The target was a secretion system C-terminal sorting domain-containing protein from Cytophagales, possibly just one domain of it.

Target sequence: MKKSLLFSAALLMGMSAAFAQEYPVSQEIARSMKSGAAVQEKAVEYIVARNEVQSGASVSYEAGRSIVLQPGFTAQPGAVFEATIANVVSRPASPEANAVMTVAAAPNPFADQTIVEYRLPESSRVSRTLTDVRGNIIEQTSTEDVQAAGQYKVNVRGGNLPTGIYIYQIHTDKGTKSVRLMKQ

Starting minibinder: MTMEEEYIKLSEKLEKASGEEASKIITIEKDEDEPPFTFPYDKILKDKELRKEAKEFFKKYFGIRLA

A model of the two together, with the target as the first chain:
Amino acid sequence: MKKSLLFSAALLMGMSAAFAQEYPVSQEIARSMKSGAAVQEKAVEYIVARNEVQSGASVSYEAGRSIVLQPGFTAQPGAVFEATIANVVSRPASPEANAVMTVAAAPNPFADQTIVEYRLPESSRVSRTLTDVRGNIIEQTSTEDVQAAGQYKVNVRGGNLPTGIYIYQIHTDKGTKSVRLMKQ
Amino acid sequence: MTMEEEYIKLSEKLEKASGEEASKIITIEKDEDEPPFTFPYDKILKDKELRKEAKEFFKKYFGIRLA
């Protein structure tokens, strides 16, 4: 009588991975949260969301300065959804976090100007736009030259802009990331 | 009363509240062609009655718990 139980040997892997909790400065949420999900999304400064939180999901968004629920955001009856503005402490970026394009702005809200910082995970052609919340273009800059991977800072001078919310977008061939700017 | 009318009344109260900082904001965008609903979270946190009213507004119209 031979048993082939040997293949079920549990390879108890040494958990060598350090699971650093990293909270981005800004996070855009588009994925739906399905029934049974228990999700907590955090950002140091900003969350922008246009997803669906389905009935039976329990979801919490937490940001240090601003949460924007865009058209298309829905919390269905029977969902538990919370929005909180509270301090979120960031952690040092992991190598995986450096592979993701990020965009952030400080100060925000701003009076006269703010600094938009973005990270390119790889060399890309970059187009940057500033719009109002209705999509009217206020400023647009495109570069013909490729920007190398790295971090970049852009000074947004908005002293003449009316009080309100504006959207700053970074466009590359890999996609678009945005940050909302609150002019005071 | 409509949602928009109720928002306007709440917004007037928020504008009258002592407002040193507008650095913490929750925004709900309805349609691209309409002005967004903006809530100065700093002012809401400082006023117990405004906090209660804002929580009720978020729950009633959006099903959202404002924490």

Every structure and effect below came from comparing computed predictions, and none was measured.

The Lys24Arg+Ala67Tyr design had a looser predicted grip than the starting binder. Both positions lay in binder loops: Lys24 had rested against target Ile85, and Ala67 had formed a backbone hydrogen bond with target Ala83. No reliable pose emerged, so neither larger side chain could be singled out.

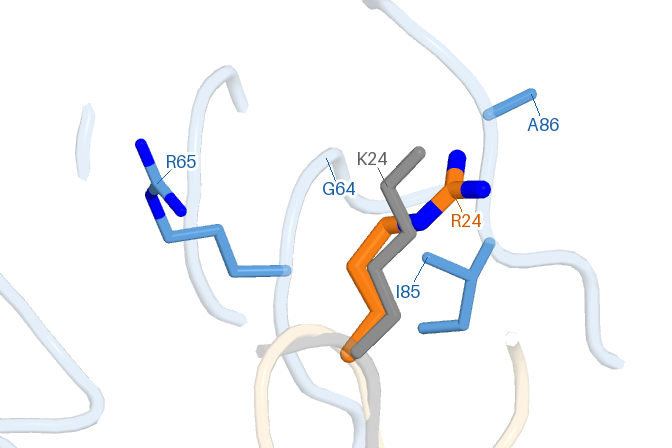
Lys24Arg overlaid on the earlier pose near target Arg65 and Ile85, with the old side chain gray, the new one orange and target residues blue. The close-ups each come from a single predicted structure, whose polar contacts are dashed; a bond that most other predictions lack is treated as absent in the text.

With Glu29Tyr+Lys30Pro, the modelled complex was about as stable as before. On the binder's strand, Tyr29 reproduced the glutamate's packing against target Val68, Gln70 and Pro71 and its backbone bond to Leu69. The pose shifted, and binder Glu32 reached Pro71 while position 30 lost its slight touch there, perhaps an even trade. The starting binder remained the best design so far.

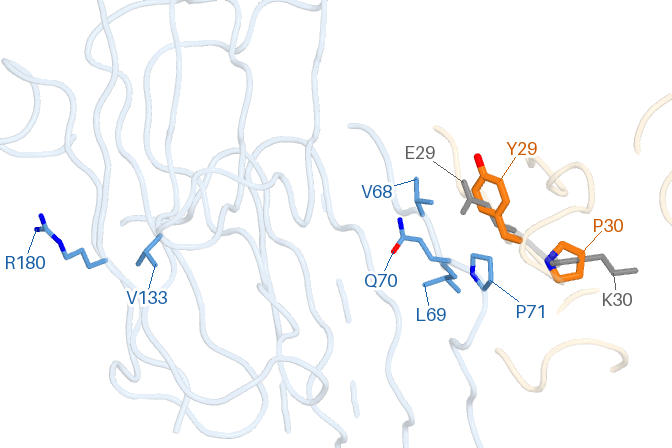
Glu29Tyr+Lys30Pro beside target Val68, Leu69, Gln70 and Pro71.

For Ile25Leu+Glu32Gln, the short version was likely worse binding. Binder Ile25 had paired its backbone with target Arg65 and Ile67 and hydrogen-bonded to Ser66, while Glu32 had no lasting contact. The variant could not be placed with confidence, and the old contacts did not explain why such mild changes mattered.

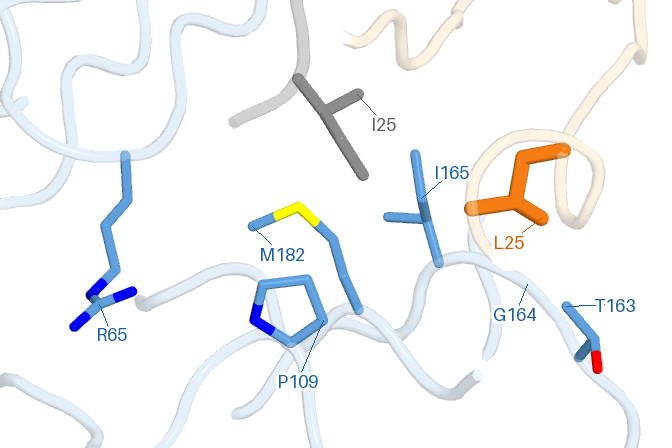
Ile25Leu overlaid on the earlier pose near target Arg65, Pro109 and Ile165.

Arg65Glu+Ala67Asp was judged a worse binder in the prediction and had no dependable pose. Binder Arg65 had lain against target Glu82, with backbone bonds to Phe81 and Ala83, and Ala67 had also bonded to Ala83. Placing two acidic side chains near Glu82 may have caused repulsion.

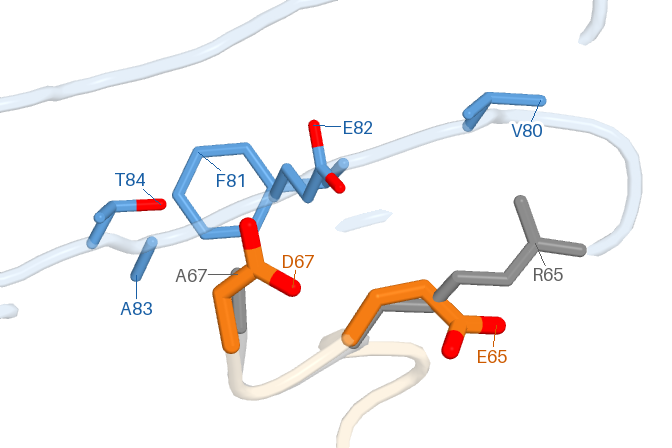
Arg65Glu+Ala67Asp by target Phe81, Glu82, Ala83 and Thr84.

Asp33Pro+Ile64Leu+Ala67Asp was a predicted setback. Binder Asp33 had made no regular contact, whereas Ile64 had nestled against target Phe73 and Phe81. Again no pose was trustworthy. Ala67Asp recurred here, which cast suspicion on it without clearing the other mutations.

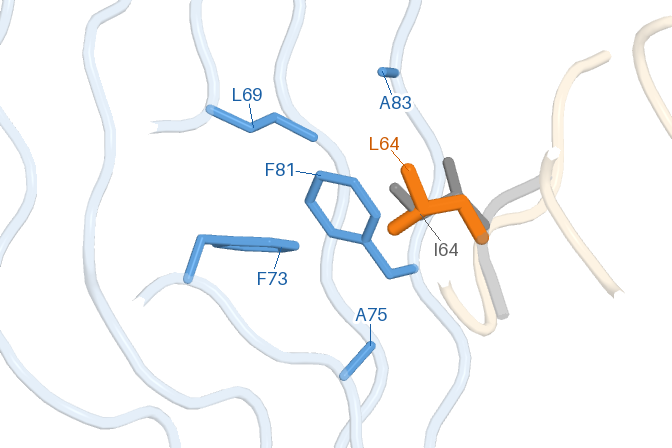
Ile64Leu among target Leu69, Phe73 and Phe81.

The computed interface of Lys24Leu+Ile26Ala+Ala67Gly was poorer than that of the best design so far, and its pose was uncertain. Binder Ile26 had covered target Ala83 and Ile85, with Lys24 also on Ile85. Alanine probably left that nonpolar patch underfilled, and glycine may have loosened the backbone that bonded to Ala83.

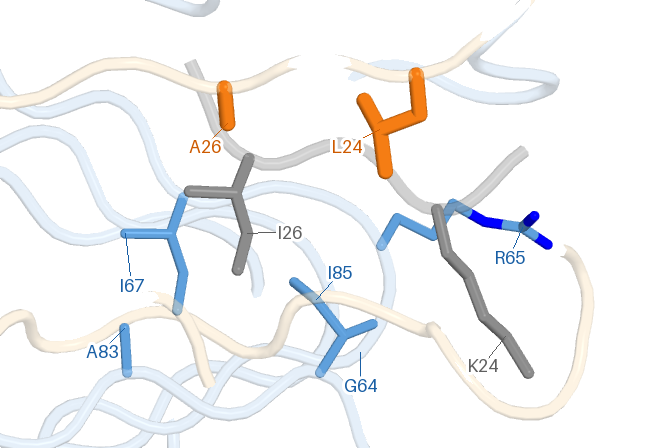
Lys24Leu+Ile26Ala overlaid on the earlier pose near target Ile67, Ala83 and Ile85.

The modelled hold of Ile26Tyr+Glu29Phe on the target slackened, leaving no convincing pose. Position 29 had already accommodated an aromatic ring, so the likelier problem was tyrosine crowding target Ala83 and Ile85 at position 26, although the two mutations were not separated.

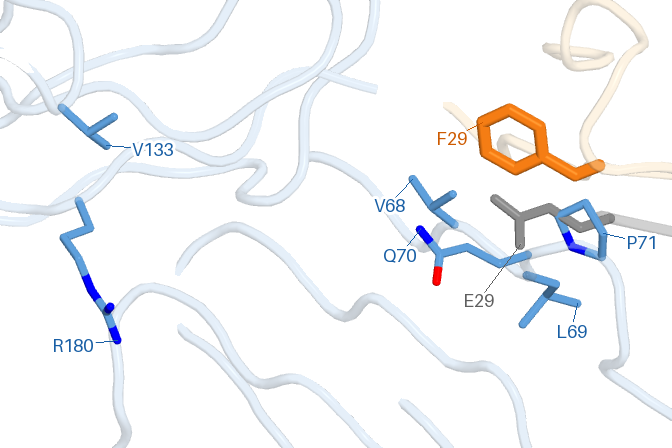
Glu29Phe beside target Val68, Gln70 and Pro71.

Once the binder acquired Ser18Ala+Thr27Lys+Ile64Val, the complex was predicted to be more stable. Helix position 18 stayed clear of the target. Lys27 kept the threonine's backbone bonds to target Ile67 and Leu69 and its packing on Val68. The smaller Val64 held Phe81 but left Phe73, and as the pose moved, binder Ile25 lost its bond to Ser66. These contacts did not account for the gain, and all three mutations were carried forward.

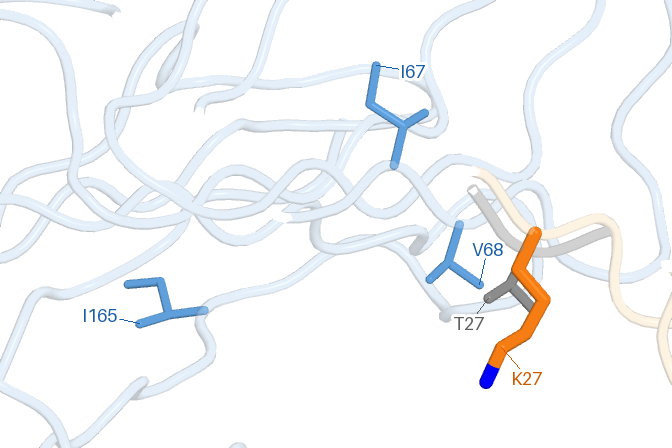
Thr27Lys near target Ile67, Val68 and Ile165.

In brief, Glu20Asp+Gly63Asn meant likely better binding. Loop position 20 made no sustained contact with either residue. Binder Gly63 had only grazed target Ala75 and Phe81, but Asn63 leaned on Ala75 and hydrogen-bonded to the backbone of Ala75, Gln76 and Ala79. An amide can both donate and accept hydrogen bonds, which suits exposed loop backbone and plausibly explained the gain. This became the best design so far.

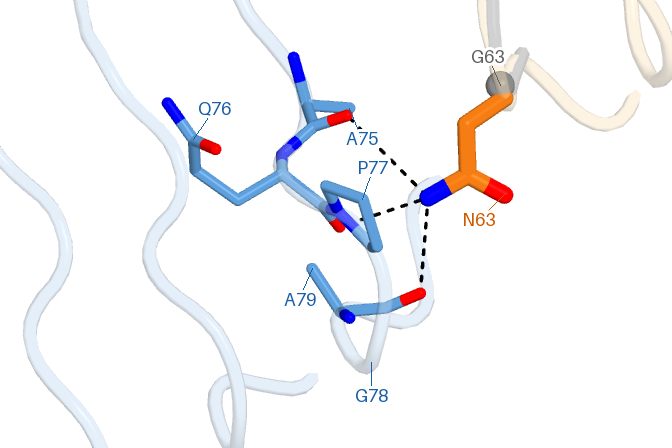
Gly63Asn against the target loop from Ala75 to Ala79.

Ile28Leu+Glu29Leu+Asp31Glu was judged far worse in predicted binding. Binder Ile28 had packed against target Leu69, Glu29 against Val68 and Gln70, and Asp31 had brushed Pro71. Leucine favors strands less than isoleucine does, which may have unsettled the pairing, but without a credible pose the cause stayed open.

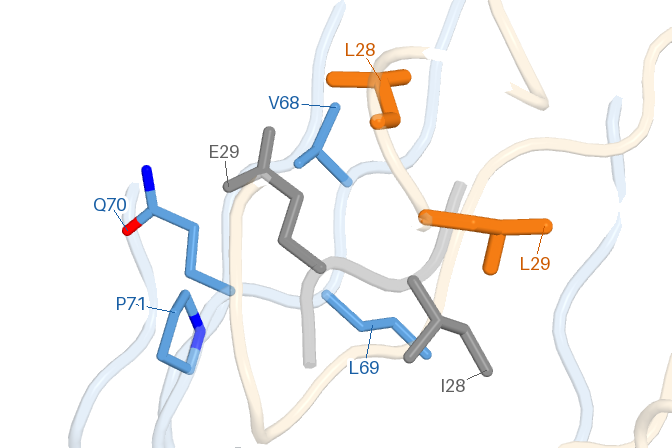
Ile28Leu+Glu29Leu overlaid on the earlier pose along target Val68 to Pro71.

Ser23Lys+Tyr41Asn amounted to a large computed setback. Binder position 23 gave up a faint contact with target Arg65. Asn41 still touched target Ile85, but the pose shifted and binder Asn63 no longer packed on Ala75. A small amide was probably poorer cover for Ile85 than an aromatic ring, though lysine near the target's arginine may also have hurt.

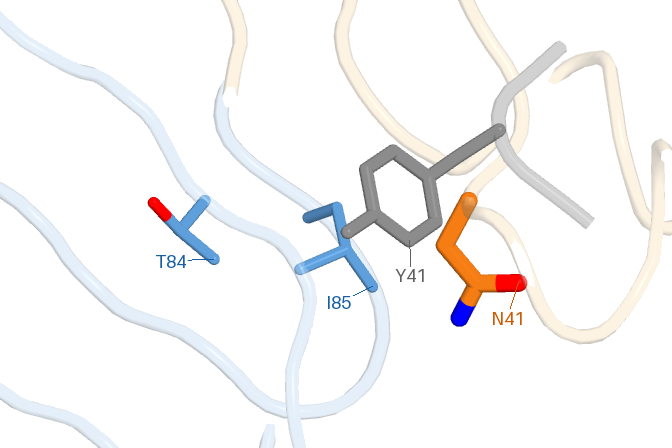
Tyr41Asn beside target Thr84 and Ile85.

The predicted interface of Lys24Tyr+Lys30Glu fell far below that of the best design so far. Binder Lys24 had lain on target Ile85 and Lys30 had skimmed Pro71, and the variant found no settled pose. Every replacement of Lys24 had now accompanied a loss, though always alongside other mutations.

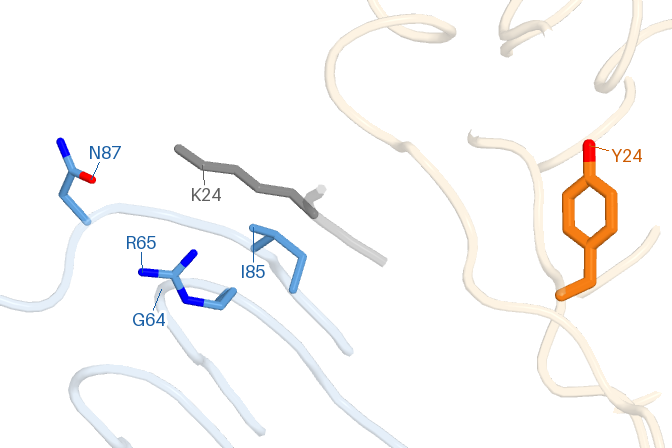
Lys24Tyr overlaid on the earlier pose near target Arg65, Ile85 and Asn87.

The expected grip of Ile25Arg+Lys27Thr+Asn63Gly was far looser. Binder positions 25 and 27 kept their backbone pairing, and binder Lys24 gained contact with target Arg65. Gly63, however, forfeited the hydrogen bonds to target Ala75, Gln76 and Ala79. That supported the value of Asn63, although undoing Lys27 or bringing another arginine near target Arg65 could have contributed.

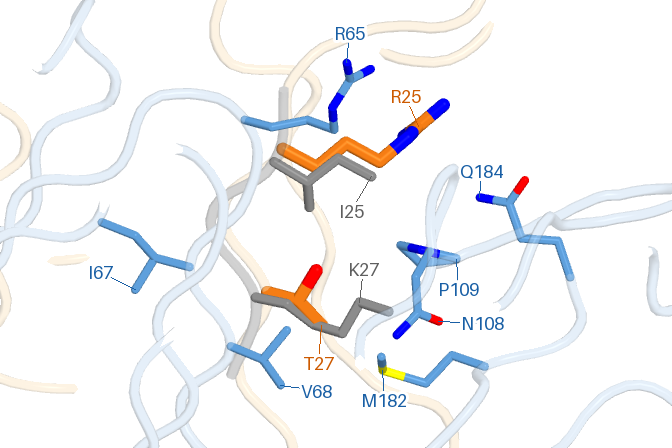
Ile25Arg+Lys27Thr near target Arg65, Ile67 and Val68, with the old binder overlaid on the new pose.

Given Ile25Tyr+Phe62Met, the complex was modelled as roughly unchanged in stability. Binder Tyr25 kept the strand pairing and restored the backbone bond to target Ser66. Met62, in a binder helix, reached target Phe73, as did Val64, but Asn63 lost its bond to Ala79. Gains and losses may have cancelled, and neither mutation was kept.

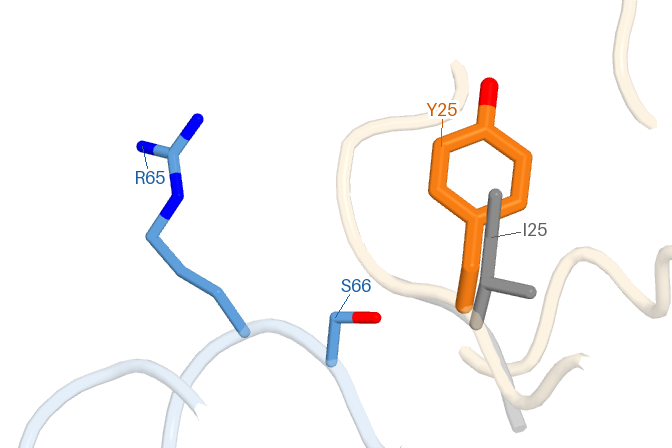
Ile25Tyr beside target Arg65 and Ser66.

The upshot of Ile8Glu+Glu29Tyr was likely better binding, and both mutations were retained. Helix position 8 remained off the interface. Tyr29 added target Pro71 to the glutamate's contacts with Val68 and Gln70, while binder Glu32 reached Pro71 and Ile26 reached Ile67. Aromatic rings pack well against proline, a plausible source of the gain. Tyr29 had been neutral alongside Lys30Pro in the starting binder, so any benefit seemed to depend on context.

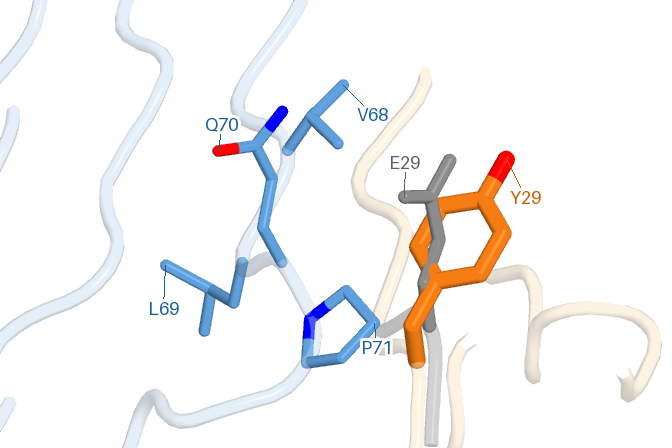
Glu29Tyr along target Val68, Leu69, Gln70 and Pro71.

Set against the best design so far, Tyr29Leu+Arg65His was predicted to bind worse. The backbone bonds survived at both binder positions, but Leu29 lost target Val68, His65 lost target Val80, and binder Glu32 left Pro71. The shorter side chains apparently covered less of the target, and a mostly neutral histidine would complement Glu82 less well than arginine.

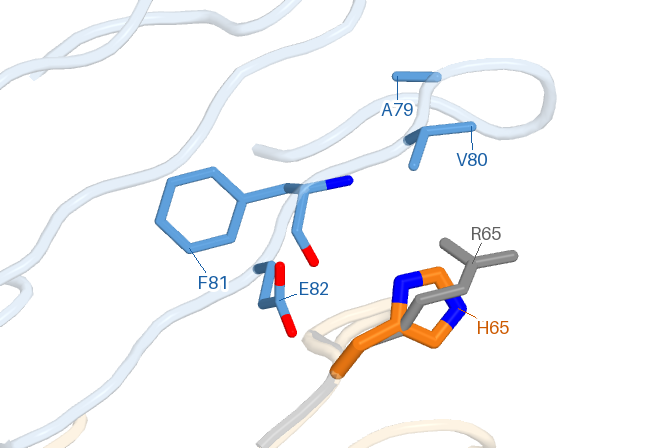
Arg65His by target Val80, Phe81 and Glu82.

The best design overall carried Ile8Glu+Ser18Ala+Glu20Asp+Thr27Lys+Glu29Tyr+Gly63Asn+Ile64Val. It had a confidently modelled interface and was predicted to bind far better than the starting binder.

Final sequence: MTMEEEYEKLSEKLEKAAGDEASKIIKIYKDEDEPPFTFPYDKILKDKELRKEAKEFFKKYFNVRLA

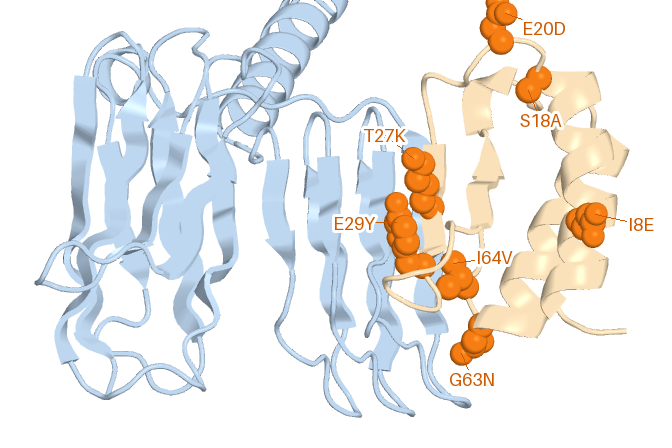
The final complex, with the target pale blue, the binder pale orange and side chains that differ from the start as orange spheres.

The predictions favored a binder that paired its backbone with two stretches of the target: binder positions 25, 27 and 29 with target Arg65, Ile67 and Leu69, and binder positions 65 and 67 with target Phe81 and Ala83. Position 25 could keep that pairing with quite different side chains. Nonpolar cover came from binder Ile26 on target Ile67, Ala83 and Ile85, from Ile28 and Val64 on Leu69, and from Val64 on Phe81, with Tyr41 and Lys24 also on Ile85. The models further favored an amide at binder position 63 for the backbone of the Ala75 to Ala79 loop, tyrosine at 29 across Val68, Gln70 and Pro71, and a long, positive side chain at 65 over Val80 and Glu82.

They disfavored designs with acids near target Glu82, glycine at binder position 63, leucine at 29, a much smaller or larger residue at 26, a small polar residue at 41, or replacements for Lys24 and Ala67. Since mutations always came in combination, each preference remained an inference.